User: How does a small protein grip a surface that is part greasy and part charged? This site on the HTH-type transcriptional activator hxlR, from Weeksellaceae, has a loop rich in proline and valine beside helices bearing tyrosine, lysine, arginine and glutamate. The starting design is a 93-residue minibinder.

Target: MKKNEKKIEDCPIRRTFNVIGSKWRLLIIEIMRDEKKRYGELKRHIPDISEKVLNEELKILVKDGFLNKKSYPEVPPKVEYSLTDKGEKILPIIDSITVFAMEHMLYDDVSTPCINKEI

Starting binder: MTPEELKAKMKKYYKKEYGISDKQVDRIYNKYYASAEKNGLVDNKALIDFMEFMAIFADSYKANGKGSKKSFEELMEDFEEEIDEMVEEKKKQ

Model: In general, it has to cover nonpolar groups while leaving charged ones with a partner or access to water. All structures and binding outcomes here are computed from modelled interfaces, not measured.

User: The first round makes the binder mutations D78N and E89D. Asp78 rests against target Glu51, and Glu89 grazes target Lys59. Do the predictions make this variant worth pursuing?

Model: No, it is predicted to bind worse than the starting design. It has no reliable placement on the target, so contacts cannot explain the loss.

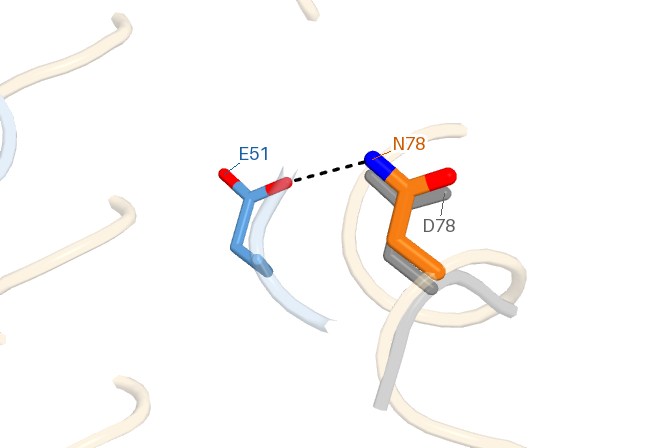
D78N beside target Glu51, with the old side chain gray, the new one orange and target residues blue. Here and below, any dashes link polar atoms that lie close in one sampled model; the description keeps to bonds found in a majority of the models.

User: Next come V42S and I48E. Val42, in a binder loop, has no stable target contact, while Ile48 on helix 3 brushes target Pro73. True or false: this variant is expected to outperform the starting design.

Model: True, it is predicted to bind better, and both mutations carry forward. Neither new residue keeps contact with the target. Polar side chains may suit these positions, but the contacts do not explain the gain.

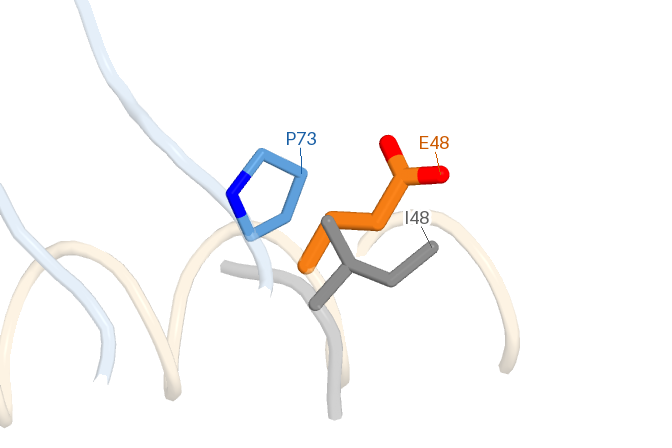
I48E with target Pro73.

User: Binder Ala55 on helix 3 nestles against target Pro77 and Lys78, and binder Glu89 just reaches target Lys59. Is A55M with E89Q likely to harm binding?

Model: Yes, the predicted harm is large, and no dependable bound arrangement emerges. Methionine may be too bulky where alanine fits closely, though its effect is not separated from that of E89Q.

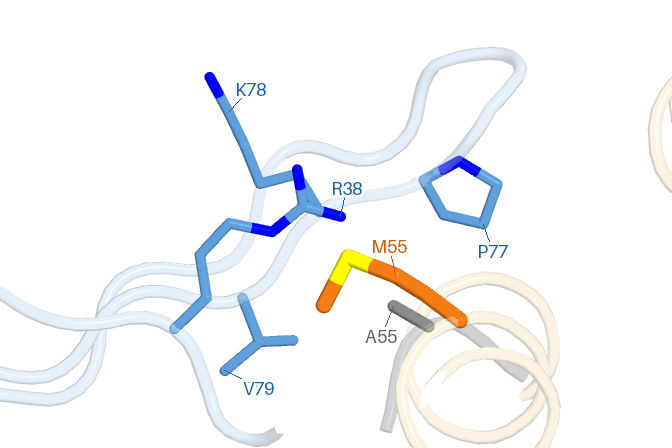
A55M, with the variant laid onto the earlier design's pose, near target Arg38, Pro77, Lys78 and Val79.

User: Binder Ser60 touches target Tyr39 and hydrogen-bonds to target Glu51. Binder Glu82 lies against the target's Asn55, near its like-charged Glu56. Does S60M with E82Y outperform the best design so far?

Model: No, it is predicted to underperform. Met60 touches both of serine's partners without the hydrogen bond, and Tyr82 still meets target Asn55. Binder Met86 gains target Lys59, but binder Asn64 and Asp78 lose target Glu51. Disturbing that glutamate's polar surroundings may be the cost.

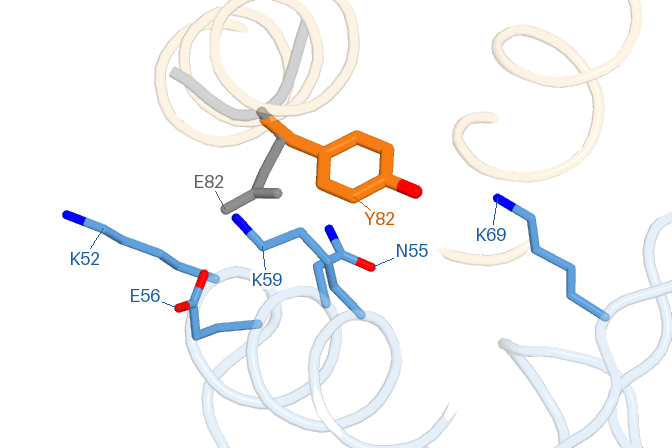
E82Y among target Lys52, Asn55, Glu56 and Lys59.

User: Consider N39Q with A63D. Binder Asn39 has no lasting target contact, while binder Ala63 sits against target Gly40, Lys43 and Arg44. Does the pair raise, lower or preserve predicted binding?

Model: It lowers it. Asp63 forms a salt bridge with target Arg44, but alanine's close contacts go, and binder Asp59 leaves target Tyr39 and Gly40. The new charge pair apparently does not repay the lost fit.

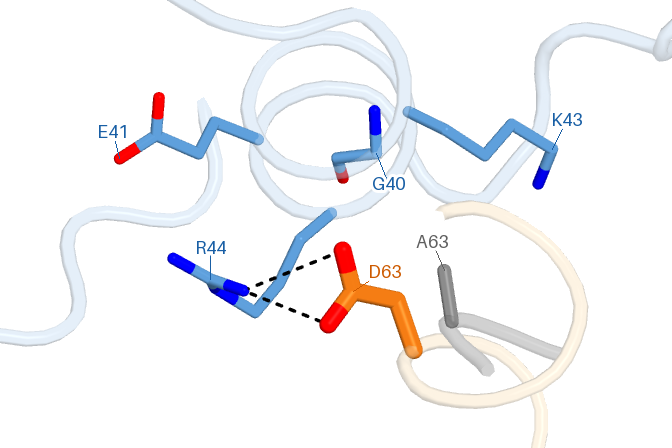
A63D near target Gly40, Lys43 and Arg44.

User: Now A63D comes with A55G, replacing both the alanine at target Gly40, Lys43 and Arg44 and the one at target Pro77 and Lys78. Is this a tighter or looser binder than the best design so far?

Model: Far looser, by prediction, with no trustworthy placement. The drop exceeds that of the previous A63D variant, which casts suspicion on Gly55. Glycine removes a contacting methyl group and tends to destabilize helices.

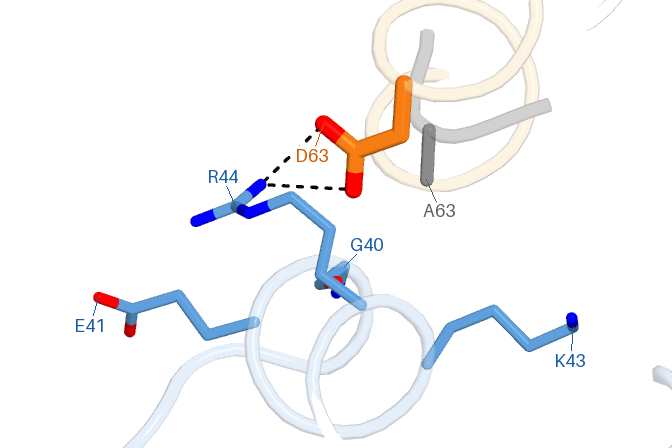
A63D with target Gly40, Glu41, Lys43 and Arg44.

User: This round combines M51Y, A55G and E82K. Met51 lies along target Pro73, Glu74 and Pro77, Ala55 meets target Pro77 and Lys78, and Glu82 touches target Asn55. Is the variant worth pursuing?

Model: No, it is predicted to bind far worse, and its position on the target is uncertain. Changing two residues that face the same loop may spoil the fit, though the charge reversal could also contribute.

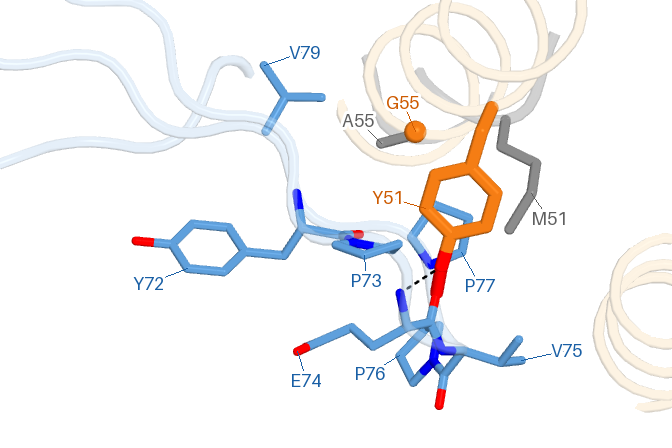
M51Y and A55G beside the target stretch from Tyr72 to Pro77, and Val79.

User: Take A63Q and E81D. Ala63 contacts target Gly40, Lys43 and Arg44, and Glu81 on helix 4 makes a salt bridge with target Lys52. True or false: this variant would beat the best design so far.

Model: False, it is expected to underperform. Asp81 keeps the bridge, but Gln63 misses target Lys43. Binder Ile56 also loses target Val79, and binder Asp59 loses target Tyr39. As with aspartate, a larger residue at binder position 63 may keep helix 3 from settling.

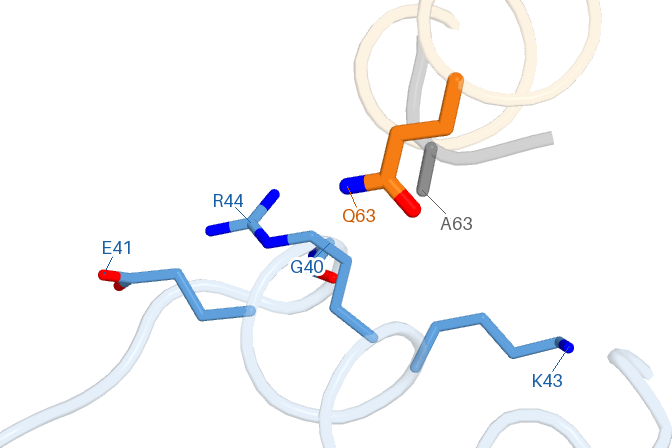
A63Q near target Gly40, Lys43 and Arg44.

User: Binder Met51 covers target Pro73, Glu74 and Pro77, and binder Asn64 hydrogen-bonds to target Glu51. Is M51H with N64W likely to be harmful?

Model: Yes, predicted binding falls sharply, leaving no convincing complex. Histidine is more polar and less pliable than methionine, and tryptophan is much bulkier than asparagine, so either could be responsible.

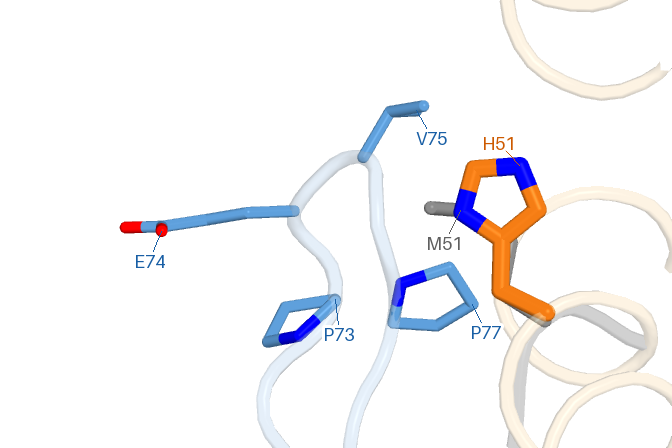
M51H beside target Pro73, Glu74, Val75 and Pro77.

User: Next are Y13R, E82D and E85G. Tyr13 on helix 1 leans on target Pro76, Glu82 touches target Asn55, and Glu85 pairs with target Lys59. Both glutamates lie near target Glu56. Does this variant outperform the best design so far?

Model: No, it is predicted to underperform by a wide margin. Arg13 retains target Pro76 and hydrogen-bonds to the backbone of target Val75. Asp82 loses target Asn55 while staying near the like charge, and Gly85 gives up the salt bridge. A weakened helix 4 surface may outweigh the new bond, but no mutation is isolated.

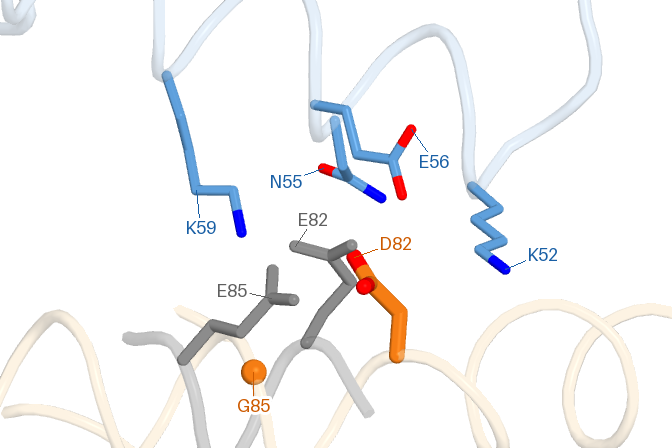
E82D and E85G with target Lys52, Asn55, Glu56 and Lys59.

User: Consider K9M with F79K. Lys9 touches target Val75, and Phe79 on helix 4 rests on target Tyr39 and Glu51. Does predicted binding rise, fall or hold?

Model: It falls. Met9 keeps its contact, and Lys79 gains a hydrogen bond to target Tyr39 and a salt bridge to target Glu51. However, binder Asp59 loses target Tyr39 and Gly40. The new bonds may not make up for removing an aromatic ring and drawing a charge out of water.

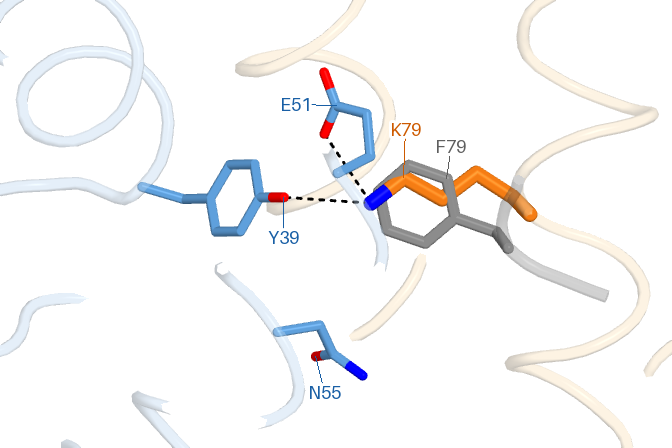
F79K near target Tyr39, Glu51 and Asn55.

User: Binder Leu75 touches target Glu51, and binder Phe79 touches that residue and target Tyr39. With L75F and F79N, is binding expected to be tighter or looser?

Model: Looser, in the prediction. Both new residues only skim target Glu51, and the binder shifts. Its Phe57 picks up that glutamate, but its Met51 loses target Pro73 and Glu74. Both variants lacking Phe79 fare worse, suggesting that the ring helps seat the binder.

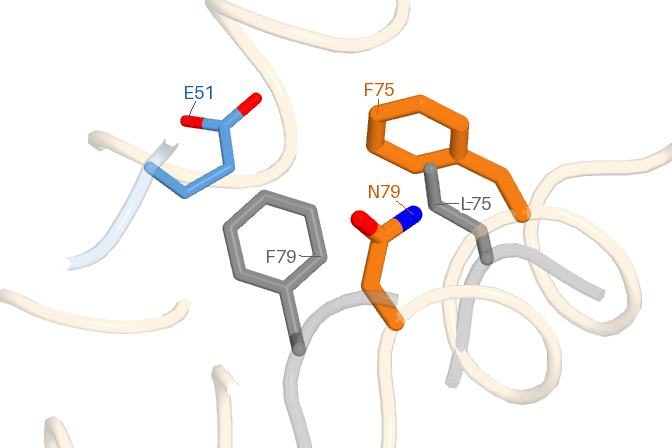
F79N and L75F beside target Glu51, with the old binder laid onto the new pose.

User: This round has K9F, N64R and E89D. Lys9 meets target Val75, Asn64 hydrogen-bonds to target Glu51, and Glu89 grazes target Lys59. Is it worth pursuing for binding?

Model: No, it is predicted to bind much worse, with no reliable placement. Arginine could pair with glutamate in principle, but like tryptophan it may be too large at binder position 64. The other mutations remain possible causes.

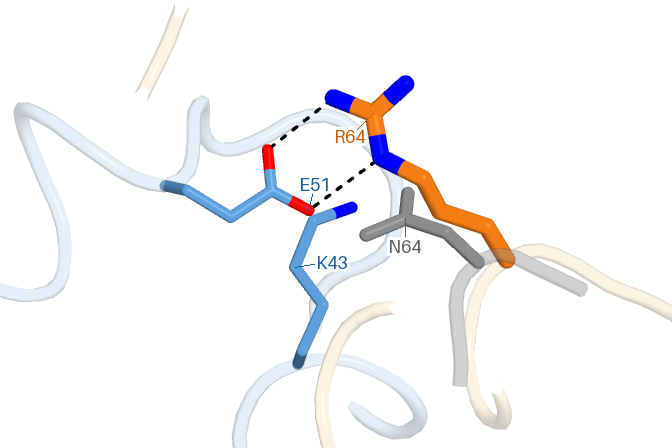
N64R with target Lys43 and Glu51.

User: Now take S21T, S68K and E85D. The two serines sit in binder loops without persistent target contacts, and Glu85 pairs with target Lys59 close to target Glu56. True or false: this variant would outperform the best design so far.

Model: True, it is predicted to bind better, and all three mutations carry forward. Asp85 keeps the salt bridge and is no longer close to the negative charge of target Glu56. That is chemically reasonable, but it does not establish which mutation helps.

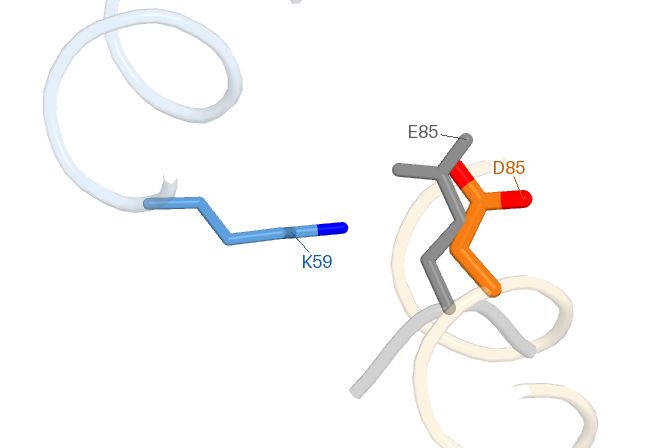
E85D beside target Lys59.

User: E17K changes a helix 1 residue with no regular target partner, and D85E restores glutamate where aspartate pairs with target Lys59. Is the combination likely to be harmful?

Model: No, it is predicted to be neutral, and it is not adopted. Lys17 finds no stable partner, while Glu85 keeps the bridge and again approaches target Glu56. Unless E17K offsets a loss, the length of this acid matters little, which cautions against crediting E85D for the previous gain.

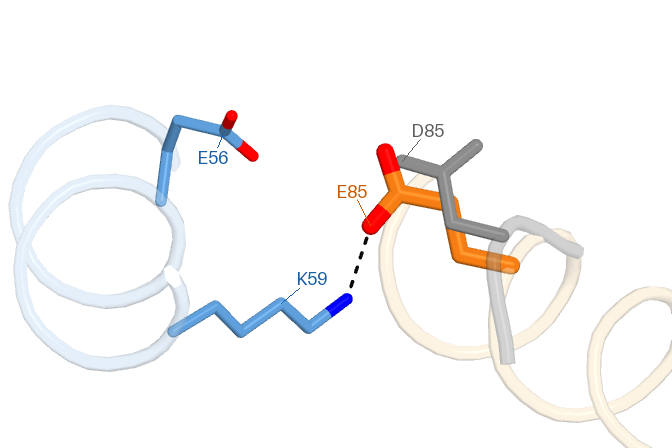
D85E with target Glu56 and Lys59.

User: Next come E52W, D59K and F79Y. Glu52 pairs with target Lys69 and touches target Val79. Asp59 pairs with target Arg38 and rests on target Tyr39 and Gly40. Phe79 meets target Tyr39, Glu51 and Asn55. Does the variant outperform the best design so far?

Model: No, its computed binding is worse. The binder shifts, with Trp52 on target Tyr39, Pro77 and Val79 and hydrogen-bonded to target Asn55. Lys59 meets target Tyr39 and Glu51, and Tyr79 moves to target Lys52. Both salt bridges vanish and helix 1 loses contacts with target Pro77, which probably outweighs the gains.

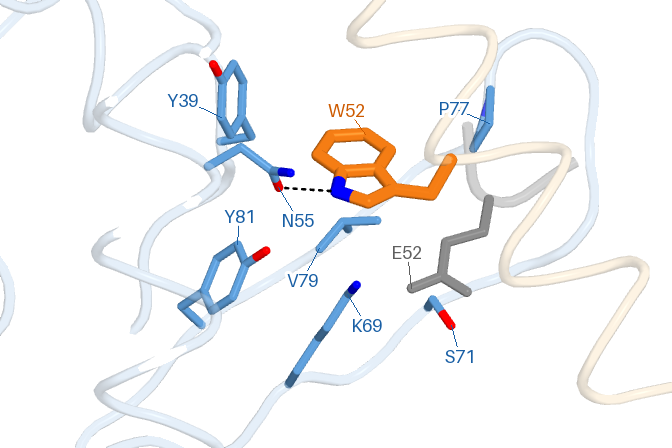
E52W among target Tyr39, Asn55, Lys69, Pro77 and Val79.

User: Consider K9E and M10L on helix 1. Lys9 touches target Val75, and Met10 touches target Val75 and Pro77. Do they raise, lower or preserve predicted binding?

Model: They raise it, and both are kept. Glu9 and Leu10 have the same partners as before, while binder Leu6 loses target Val75 and binder Glu82 loses target Asn55. Leucine may fit the nonpolar loop well, or the charge change may help, but the contacts give no clear reason.

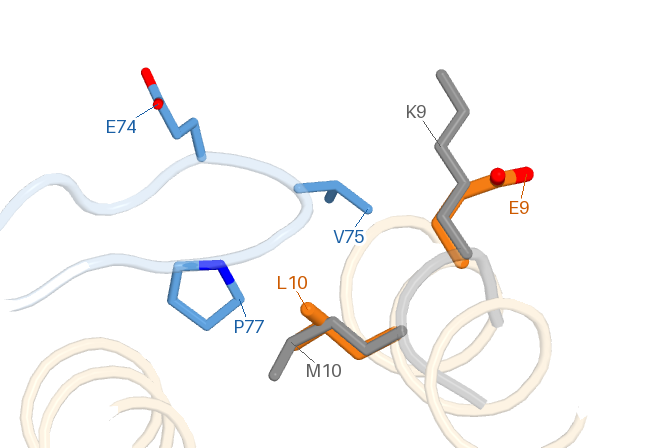
M10L and K9E near target Glu74, Val75 and Pro77.

User: Y33F and N39L on helix 2, and K90R on helix 4, all replace residues without stable target contacts. Is this variant tighter or looser than the best design so far?

Model: Neither, as predicted affinity is about the same, and the mutations are left behind. The new residues also lack stable target contacts, which probably explains the tie. Elsewhere contacts reshuffle, with binder Leu6 replacing Leu10 against target Val75.

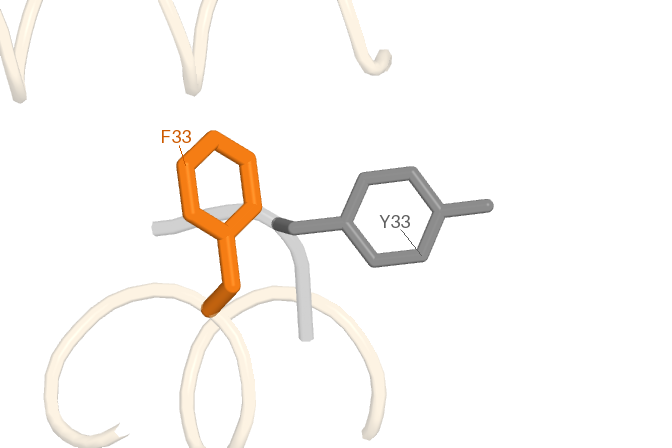
Y33F, with no target residue close enough to be drawn.

User: Take Y13M, Y14V and D59W. Tyr13 and Tyr14 lie against target Pro76 and Pro77 respectively, and Asp59 pairs with target Arg38 while touching target Tyr39 and Gly40. Is this one worth pursuing?

Model: No, it is predicted to bind far worse, with no credible bound arrangement. Aromatic rings often stack well on proline, and tryptophan cannot replace a salt bridge, so losses at either patch could be to blame.

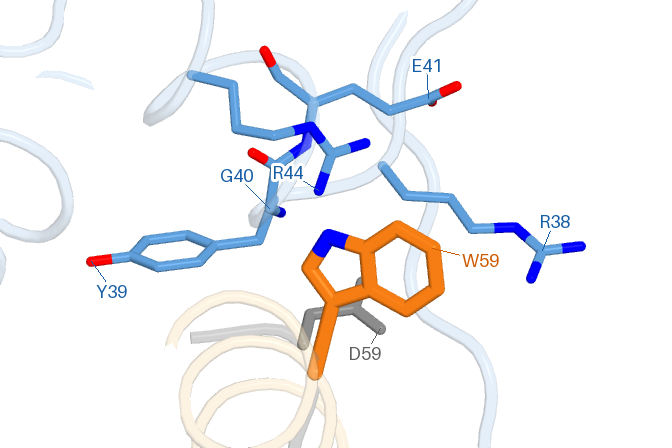
D59W beside target Arg38, Tyr39, Gly40 and Arg44.

User: Which design is best overall?

Model: The one carrying K9E, M10L, S21T, V42S, I48E, S68K and E85D. It is predicted to bind far better than the starting design, and its interface is modelled with confidence.

Final binder: MTPEELKAELKKYYKKEYGITDKQVDRIYNKYYASAEKNGLSDNKALEDFMEFMAIFADSYKANGKGKKKSFEELMEDFEEEIDDMVEEKKKQ

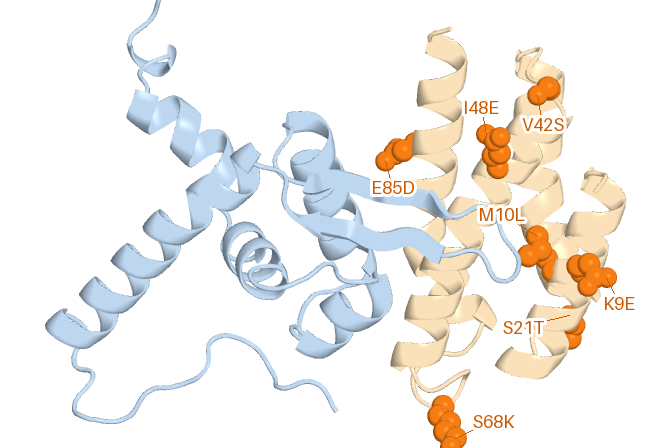
The whole final complex, with the target pale blue, the binder pale orange and the side chains that differ from the start as orange spheres.

User: What does this target want from a binder?

Model: The predictions favor a nonpolar cradle for the target loop from Pro73 to Pro77. The binder supplies it with aromatic Tyr13 and Tyr14, aliphatic Leu10, flexible Met51 and small Ala55. Around target Tyr39 and Glu51, they favor the binder's hydrophobic Ile56, Leu75 and Phe79 alongside its compact hydrogen-bond donors Ser60 and Asn64, with its Ala63 staying small nearby.

Acids suit the target's positive charges. In the final model, binder Glu52 pairs with target Lys69, binder Asp59 with target Arg38, binder Glu81 with target Lys52, and binder Glu82 and Asp85 with target Lys59.

The predictions disfavor variants that replace either close-fitting alanine, put bulky residues in place of the small donors, or trade aromatic contact for polar bonds. Because the mutations come in groups, these preferences are inferences. The predicted gains all leave the central contact residues unchanged and alter the rim or positions away from the interface.